# Side-chain replacements in an antibody Fv against HapK

The starting design was an antibody Fv modelled against a largely helical face of HapK, a REDY-like protein from Gammaproteobacteria. All structures and binding effects described here were computed, and none was measured. Residues are numbered sequentially along each chain, without an antibody numbering scheme.

Target: MDSVIVLFNLKEGADPAEYQAWARSRDLVEVNRLPSVENFRVLRCVGLLGGTDAPPYQYAEVIDLNSMEKFGEDIQSDTVGQLAAEFGQFADSPIFIHCQDL

Starting design: VH: QVQLQQSGPRLVRPSQTLSLTCAISGDSISSRDYTWSWIRQSPSRGLEWLGRTGYLTGWQNDYAVSVKSRITVNPDTSRNQFTLQLNSVTPEDTALYYCARASYRSHALDIWGQGTLVTVSS VL: QSALTQPASVSGSPGQSITISCTGTSSGDLIFQKISWYQQHPDKAPKVLLYETSKRPSGVSSRFSGSKSGNTASLTISGLQAEDQADYHCSSSFFFQGPVFGGGTKLTVL

Predicted complex (target, then binder):
């Protein structure tokens, strides 16, 4: 199974409560409706296990995919384009990592 | 016709700030259909996107990781223009600098300024 | 280092067709990417030839065509003309991330 991991911090000045409300009402709803998406989770990074330092990223997303090719098609829609723009208001230089099950 | 006109100094000393301006005619910097980028070109690195500004659901700025600690791109809605500030320049910042408009949906850089060759030298 | 690999140069004769490749660093990575192609004549700014892999802006000749298969995007120029002699750049972008450019290809028309 292919997955995409997204790691990011919020932009300076972004309101965490506003982002979380948006993620619950828009991101989690719309991405989980995509035919190519088996499951989508948005995770708030709470801390390091075994340390007191802040985690290197405030948030992580896990996108489990039925098909990478179908996901490439699904994300071309106007609806996903608008969702990506909204995400871009909050996320500071997010990293997208393509992963495969061992 | 949409046009981008660049202005700014062509010689900058090391450790100083490189400042360039891009004036927009025929379109609005506040258009929700476009974003406004700075790109530079050098023989050693080719074309390199530096950063952008745009008014989508609000003002949004994005910067390349390589320059993020030194770069600012500011929109000026009253003058319909945007600026590049690149702090603490070195000779490796010597390049031909372009401003360009990008379509929000296609990401195409469809309108380019004329280019400004900036030399960083003592 | 560039995430997109282009040949440094290609050449062709007037009337022929040529293809310029643009290859990502990992298999299948270009599936998600919006691919654009730019033509740049000496001392001129780049000009967009193709966007979204194969779409032409108004005013761009139908002699320019594009395709994408797996991890490689291709620009094809048919009916090669002297004025096609220029540098050609591919770019890829993902969502709202900034574009990444290939190293560029110098086309010589012989």
């Amino acid at each position: 199974m292919d997955s995409v991991i997204v790691l990011f911090n919020l932009k300076e000045g972004a309101d965490p409560a506003e982002y979380q409300a948006w993620a619950r009402s828009r991101d989690l709803v719309e991405v989980n409706r995509l035919p190519s998406v088996e499951n989508f989770r948005v995770l708030r990074c709470v801390g390091l296990l075994g340390g007191t330092d802040a985690p290197p990223y405030q948030y992580a997303e896990v996108i489990d995919l039925n098909s990478m090719e179908k996901f490439g098609e699904d994300i071309q829609s106007d609806t996903v384009g608008q969702l990506a723009a909204e995400f871009g208001q909050f996320a500071d230089s997010p990293i997208f990592i393509h992963c495969q099950d061992l | 016709q949409v046009q981008l006109q660049q202005s700014g100094p062509r010689l900058v000393r090391p450790s100083q700030t490189l400042s360039l301006t891009c004036a927009i005619s025929g379109d609005s910097i506040s258009s929700r259909d476009y974003t406004w980028s700075w790109i530079r070109q050098s023989p050693s690195r080719g074309l390199e996107w530096l950063g952008r500004t745009g008014y989508l659901t609000g003002w949004q700025n994005d910067y390349a990781v390589s320059v993020k600690s030194r770069i600012t791109v500011n929109p000026d809605t009253s003058r319909n223009q945007f600026t590049l500030q690149l702090n603490s320049v070195t000779p490796e910042d010597t390049a031909l600098y372009y401003c360009a408009r990008a379509s929000y949906r296609s990401h195409a850089l469809d309108i380019w300024g004329q280019g400004t060759l900036v030399t960083v030298s003592s | 280092q560039s995430a997109l690999t282009q040949p440094a140069s290609v050449s062709g004769s007037p009337g022929q067709s040529i293809t310029i490749s643009c290859t990502g660093t990992s298999s299948g990575d270009l599936i998600f990417q919006k691919i654009s192609w730019y033509q740049q004549h000496p001392d001129k700014a780049p000009k967009v030839l193709l966007y979204e892999t194969s779409k032409r802006p108004s005013g761009v000749s139908s002699r320019f065509s594009g395709s994408k298969s797996g991890n490689t995007a291709s620009l094809t120029i048919s009916g090669l003309q002297a004025e096609d002699q220029a540098d050609y750049h591919c770019s890829s972008s993902f969502f709202f991330q900034g574009p990444v450019f290939g190293g560029g290809t110098k086309l010589t028309v012989l």

VL supplied the hydrophobic center of the interface. From CDR-L1, VL F32 lay against target M68, F71, G72 and I75. In CDR-L3, VL F94 met target F96 on a strand, VL F95 reached target I75, A84 and F96, and VL F96 rested on target A84, F87, G88 and P94. VL Q97 hydrogen-bonded to the backbone of target P94.

The VH side was more polar. VH T57 and G58 hydrogen-bonded to target Q89, VH N61 and D62 engaged target K11, and VH Y104 lay on target A85. Salt bridges joined VH K68 to target D92 and VH R105 to target D78.

## The VL aromatics around target I75 and F96

With VL F95L, the predicted hold on the target tightened, and this variant became the parent. Leucine kept the ring's contacts with target I75, A84 and F96, so this nonpolar patch between helices and strand did not appear to need an aromatic. Elsewhere, VH L56 gained packing against target A85, while VH R105 lost its salt bridge to target D78. The smaller side chain may have let the Fv settle differently, though the local contacts alone did not explain the gain.

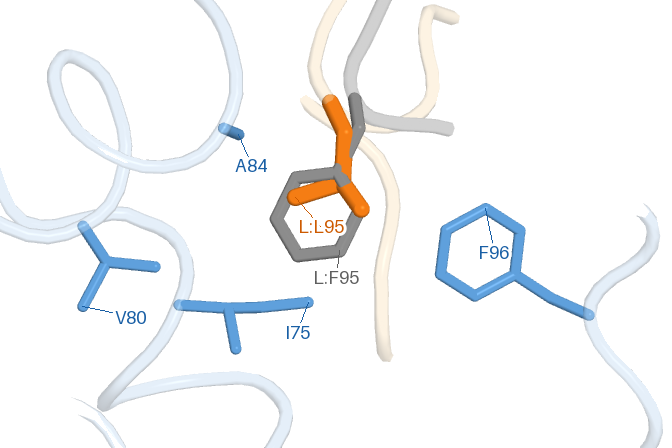
VL F95L beside target I75, V80, A84 and F96, with the old side chain in gray, the new one in orange and target residues in blue. Dashes in these pictures mark polar contacts in a single prediction; some don't hold up in repeat predictions, and the text doesn't count them.

When the binder carried VL F32W, its predicted affinity held about steady, and the parent was kept. Tryptophan retained target M68, F71 and I75, gave up G72, and extended to target V4, L65 and H98. Its neighbor VL I31 also closed onto target M68. The larger ring thus reached more of the surface without a clear benefit, for reasons the contacts did not reveal.

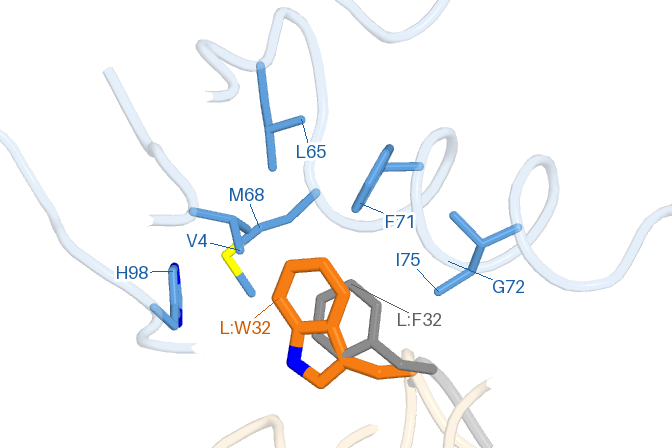
VL F32W among target V4, L65, M68, F71, G72, I75 and H98.

The prediction for VL F94P was strongly unfavorable for binding, so phenylalanine stayed. In the parent, its ring lay against target F96, but the variant could not be placed reliably on the target, leaving its contacts unknown. Proline both removes the aromatic surface and restricts the backbone, and either change could have upset CDR-L3.

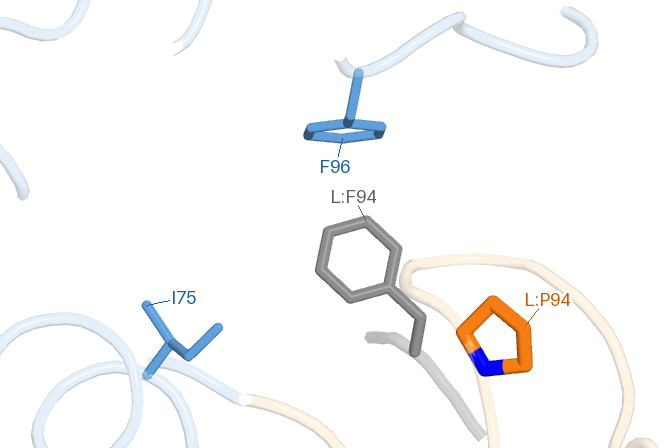
VL F94P laid onto the parent's pose, with target I75 and F96.

The modelled effect of VL L95V, judged against the parent, was a reduction in binding, and leucine was retained. Where leucine had packed against target I75, A84 and F96, valine only grazed the first two. VH L56 also lost its packing on target Q89. Valine is shorter and branches next to the backbone, so it probably fell short of a surface that both leucine and phenylalanine could reach.

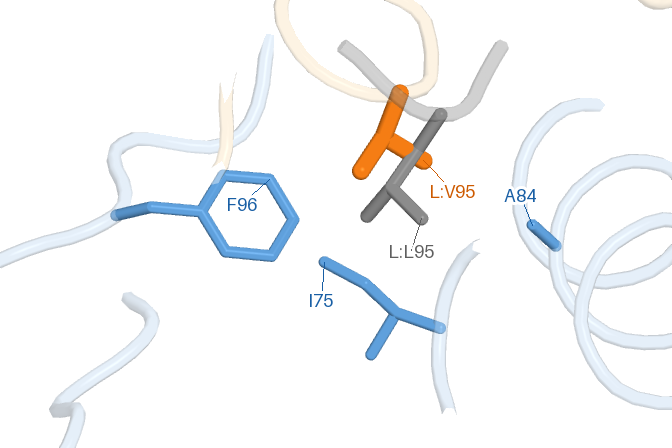
VL L95V facing target I75, A84 and F96.

## CDR-H2 near target E18

VH G58K came out positive for computed binding and was carried forward. Glycine had made only light contact with target Q89 in the parent, and lysine lightly touched both Q89 and target E18. An amine near that helical glutamate could offer some electrostatic attraction, although the contact in this model was too slight to establish the cause.

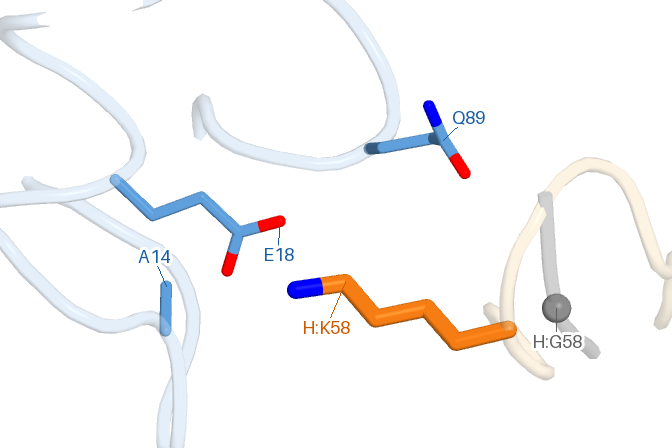
VH G58K near target A14, E18 and Q89.

## CDR-L3 and the rim of CDR-L1

With VL F94W, the modelled hold loosened sharply, and the replacement was dropped. Tryptophan still lay against target F96, as phenylalanine had, but hydrogen bonds disappeared elsewhere: VH K68 to target S93, VL F32 to target Q76, and VL Q97 to the backbone of target P94. Such scattered losses suggested that accommodating the larger ring had shifted the Fv on its target.

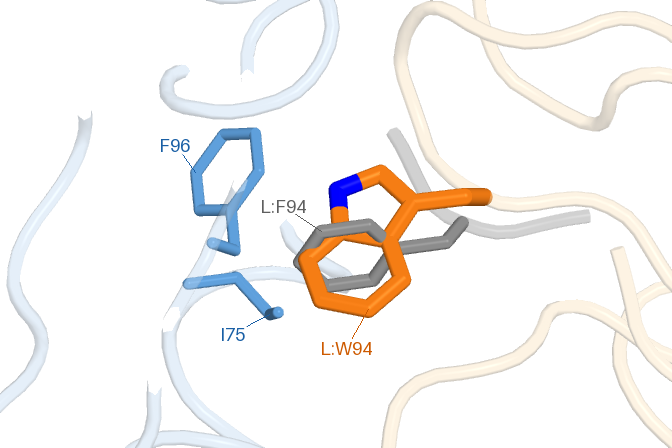
VL F94W next to target I75 and F96.

Given VL I31L, the binder's expected affinity stayed roughly level, so the parent stood. Isoleucine had skimmed target M68, E69, G72 and Q76, whereas leucine sat more firmly against E69 and G72. Moving the branch point changed the fit along this helix, but close packing here seemed to be worth little.

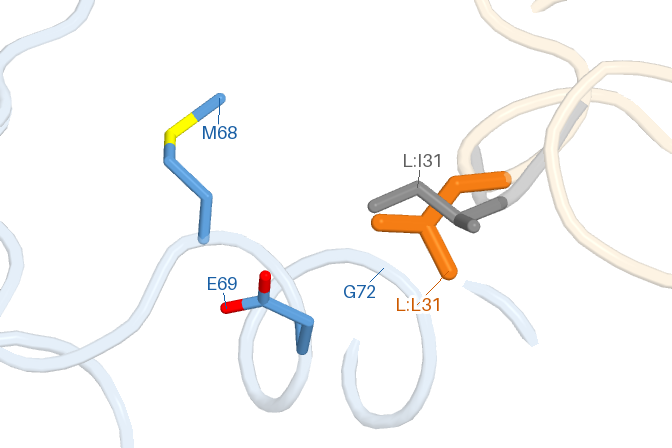
VL I31L alongside target M68, E69 and G72.

For VL F96M, the predicted effect on binding was favorable, and the variant became the parent. Methionine kept target A84, F87 and G88 and exchanged target P94 for target F96. Its flexible, unbranched chain may have fitted better toward that aromatic ring, which VL F94 and L95 already touched. The gain came despite the loss of backbone hydrogen bonds between VL F32 and target Q76 and between VL Q97 and target P94.

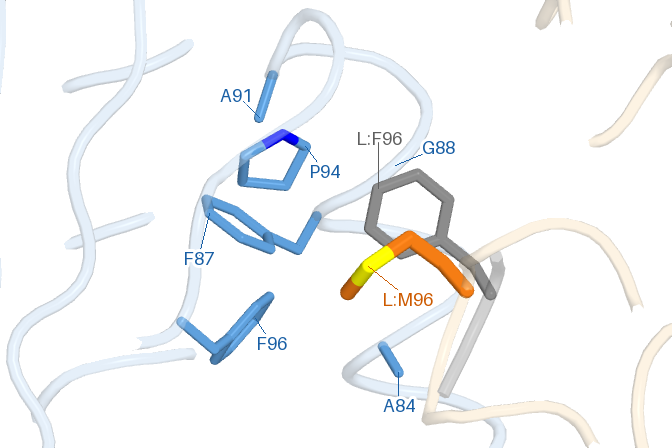
VL F96M among target A84, F87, G88, A91, P94 and F96.

## CDR-H2 over target A85 to Q89

Relative to the parent, VH L56N brought a reduction in predicted binding and was set aside. Leucine had covered target A85, E86 and Q89 along a turn of helix, while asparagine kept only Q89. Glutamate and glutamine have nonpolar stems beneath their polar tips. Together with the alanine methyl, these probably formed a surface better suited to leucine than to a polar amide.

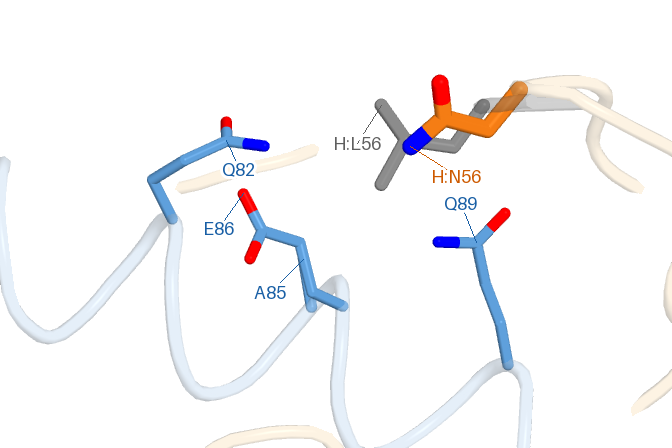
VH L56N over target Q82, A85, E86 and Q89.

## CDR-L1 along target M68 to Q76

Computed against the parent, VL F32V was negative for binding, and phenylalanine remained. The ring had spanned target M68, F71, G72 and I75, but valine reached only I75. VL Q97 regained its hydrogen bond to the target P94 backbone, and VL E52 no longer sat close to the like-charged target D78. Neither change apparently made up for the lost hydrophobic coverage, which tryptophan had largely preserved.

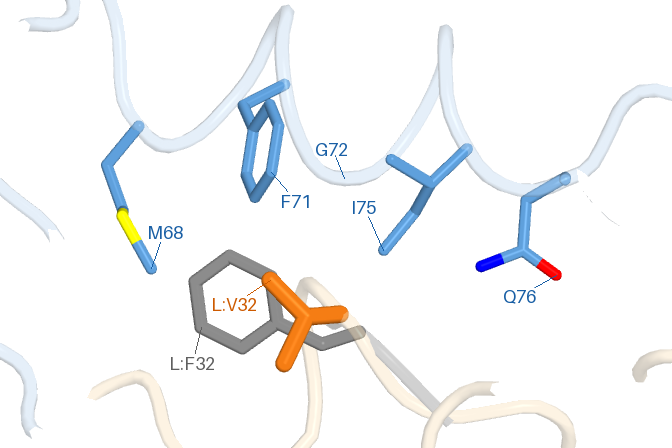
VL F32V beside target M68, F71, G72, I75 and Q76.

With VL I31H, the predicted hold was essentially unchanged, and isoleucine stayed. In place of isoleucine's glancing contacts, histidine packed against target E69 and G72 and hydrogen-bonded to the E69 backbone. Meanwhile, VL K34 lost its packing on target Q76. These changes may have offset each other, or, as the leucine variant suggested, this position may simply have contributed little.

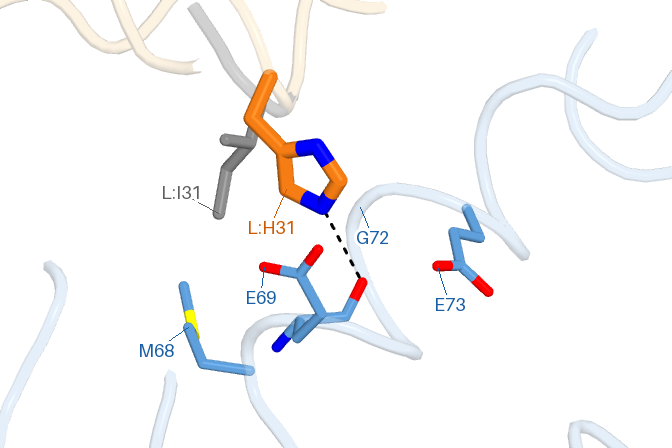
VL I31H alongside target M68, E69, G72 and E73.

When the Fv carried VL Q33L, its modelled affinity held about steady, and the parent was retained. Glutamine and leucine each only brushed target Q76. With so little contact, a hydrophobic side chain presumably had almost nothing to bury against the target.

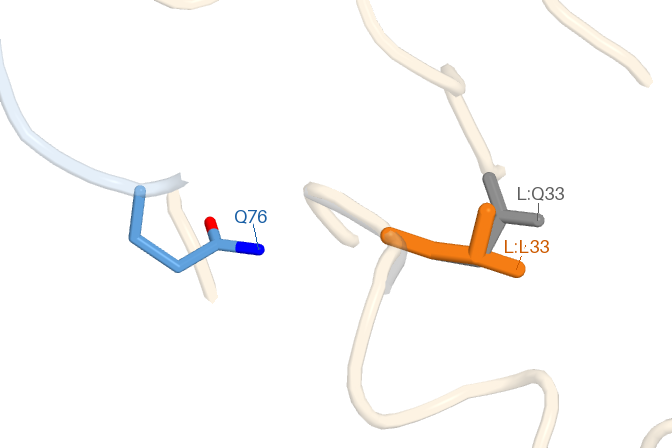
VL Q33L near target Q76.

## CDR-L3 and CDR-H3 along target D78 to G88

The calculation for VL M96L gave an unfavorable effect on binding, so methionine was kept. Leucine held on to target F87 and G88 and picked up P94, but lost target A84 and F96. The backbone hydrogen bond between VL F32 and target Q76 returned without rescuing the variant. Of the side chains tried here, only methionine packed against target F96, which suggested that shape and reach mattered beyond hydrophobicity alone.

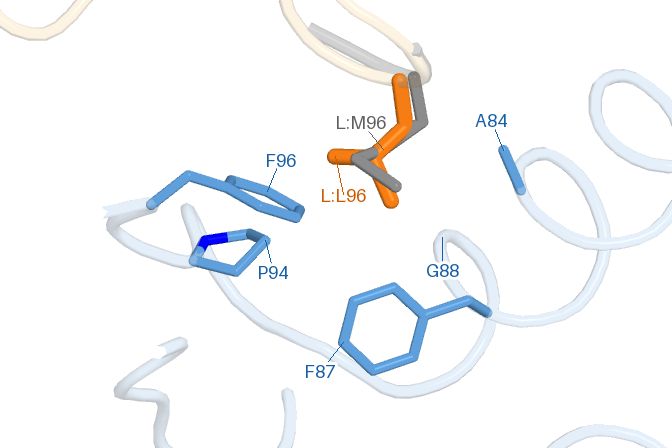
VL M96L among target A84, F87, G88, P94 and F96.

The predicted effect of VH R105I was an improvement in binding over the parent, and it was carried forward. Arginine had begun with a salt bridge to target D78, but by this stage it made only marginal contact with D78 and target Q82. Isoleucine settled against target D78 and G81. Glycine leaves a helix surface open to close approach, and a compact nonpolar group probably used that space better than a long, loosely engaged charged one.

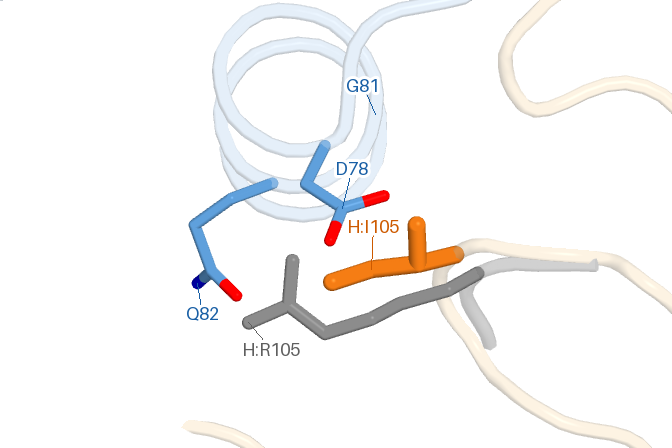
VH R105I facing target D78, G81 and Q82.

## VL beside target Q76 and F96

VL Q33R came out flat for computed binding, and glutamine stayed. Arginine, like glutamine and leucine before it, scarcely reached target Q76. Polar, nonpolar and charged side chains had all fared similarly, as expected of a position at the margin of the interface.

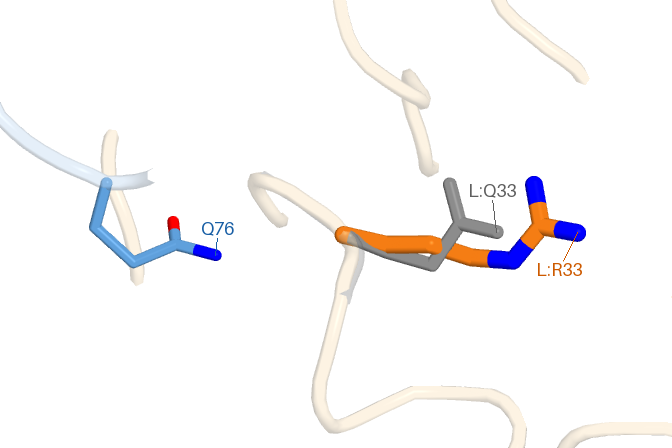
VL Q33R near target Q76.

With VL F94V, the predicted hold loosened, and the parent was kept. Phenylalanine had rested against target F96, whereas valine made no consistent contact with the target. Taken with the larger setbacks from proline and tryptophan, this suggested a site that needed enough reach to meet the target ring but had little room for extra bulk.

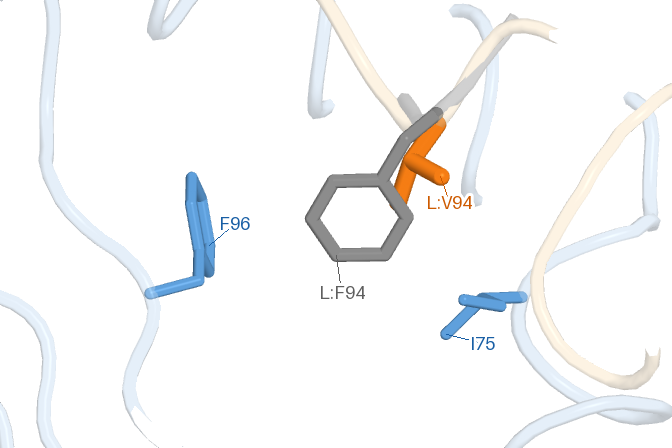
VL F94V with target I75 and F96.

## The interface as a whole

The best design combined VL F95L + VL F96M + VH G58K + VH R105I. It was predicted to bind far better than the start, and its interface was modelled with confidence.

Final design: VH: QVQLQQSGPRLVRPSQTLSLTCAISGDSISSRDYTWSWIRQSPSRGLEWLGRTGYLTKWQNDYAVSVKSRITVNPDTSRNQFTLQLNSVTPEDTALYYCARASYISHALDIWGQGTLVTVSS VL: QSALTQPASVSGSPGQSITISCTGTSSGDLIFQKISWYQQHPDKAPKVLLYETSKRPSGVSSRFSGSKSGNTASLTISGLQAEDQADYHCSSSFLMQGPVFGGGTKLTVL

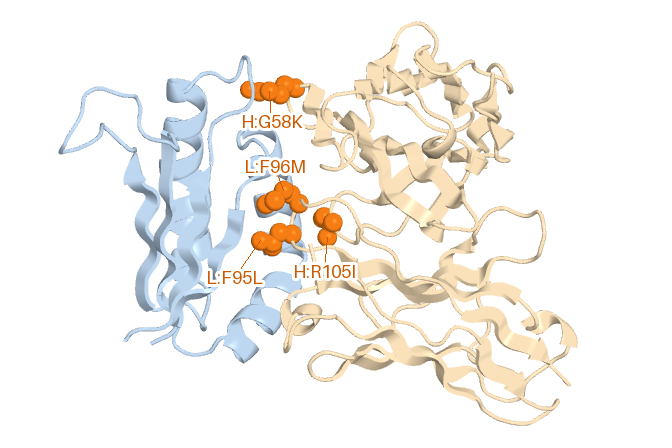
The whole final complex, with the target in pale blue, the binder in pale orange and side chains that differ from the start as orange spheres.

The predictions favored a closely fitted hydrophobic center over target M68, F71, I75, A84, F87 and F96. That meant a large aromatic at VL 32, phenylalanine at VL 94, leucine at VL 95 and flexible methionine at VL 96. Alongside it, they favored aliphatic side chains on the helical surface, with VH L56 over target A85, E86 and Q89, and VH I105 against target D78 and G81.

At the polar edge they favored lysine at VH 58, which formed a salt bridge with target E18 in the final model. That model also kept the CDR-H2 hydrogen bonds to target Q89 and the salt bridges from VH D62 and K68 to target K11 and D92, although no variant isolated their contributions.

VL 31 and 33 tolerated the replacements tried but offered no clear gain. The predictions argued against shortening VL 32, 94 or 95 to valine, placing proline or tryptophan at VL 94, exchanging methionine for leucine at VL 96, and trading the nonpolar surface of VH L56 for asparagine.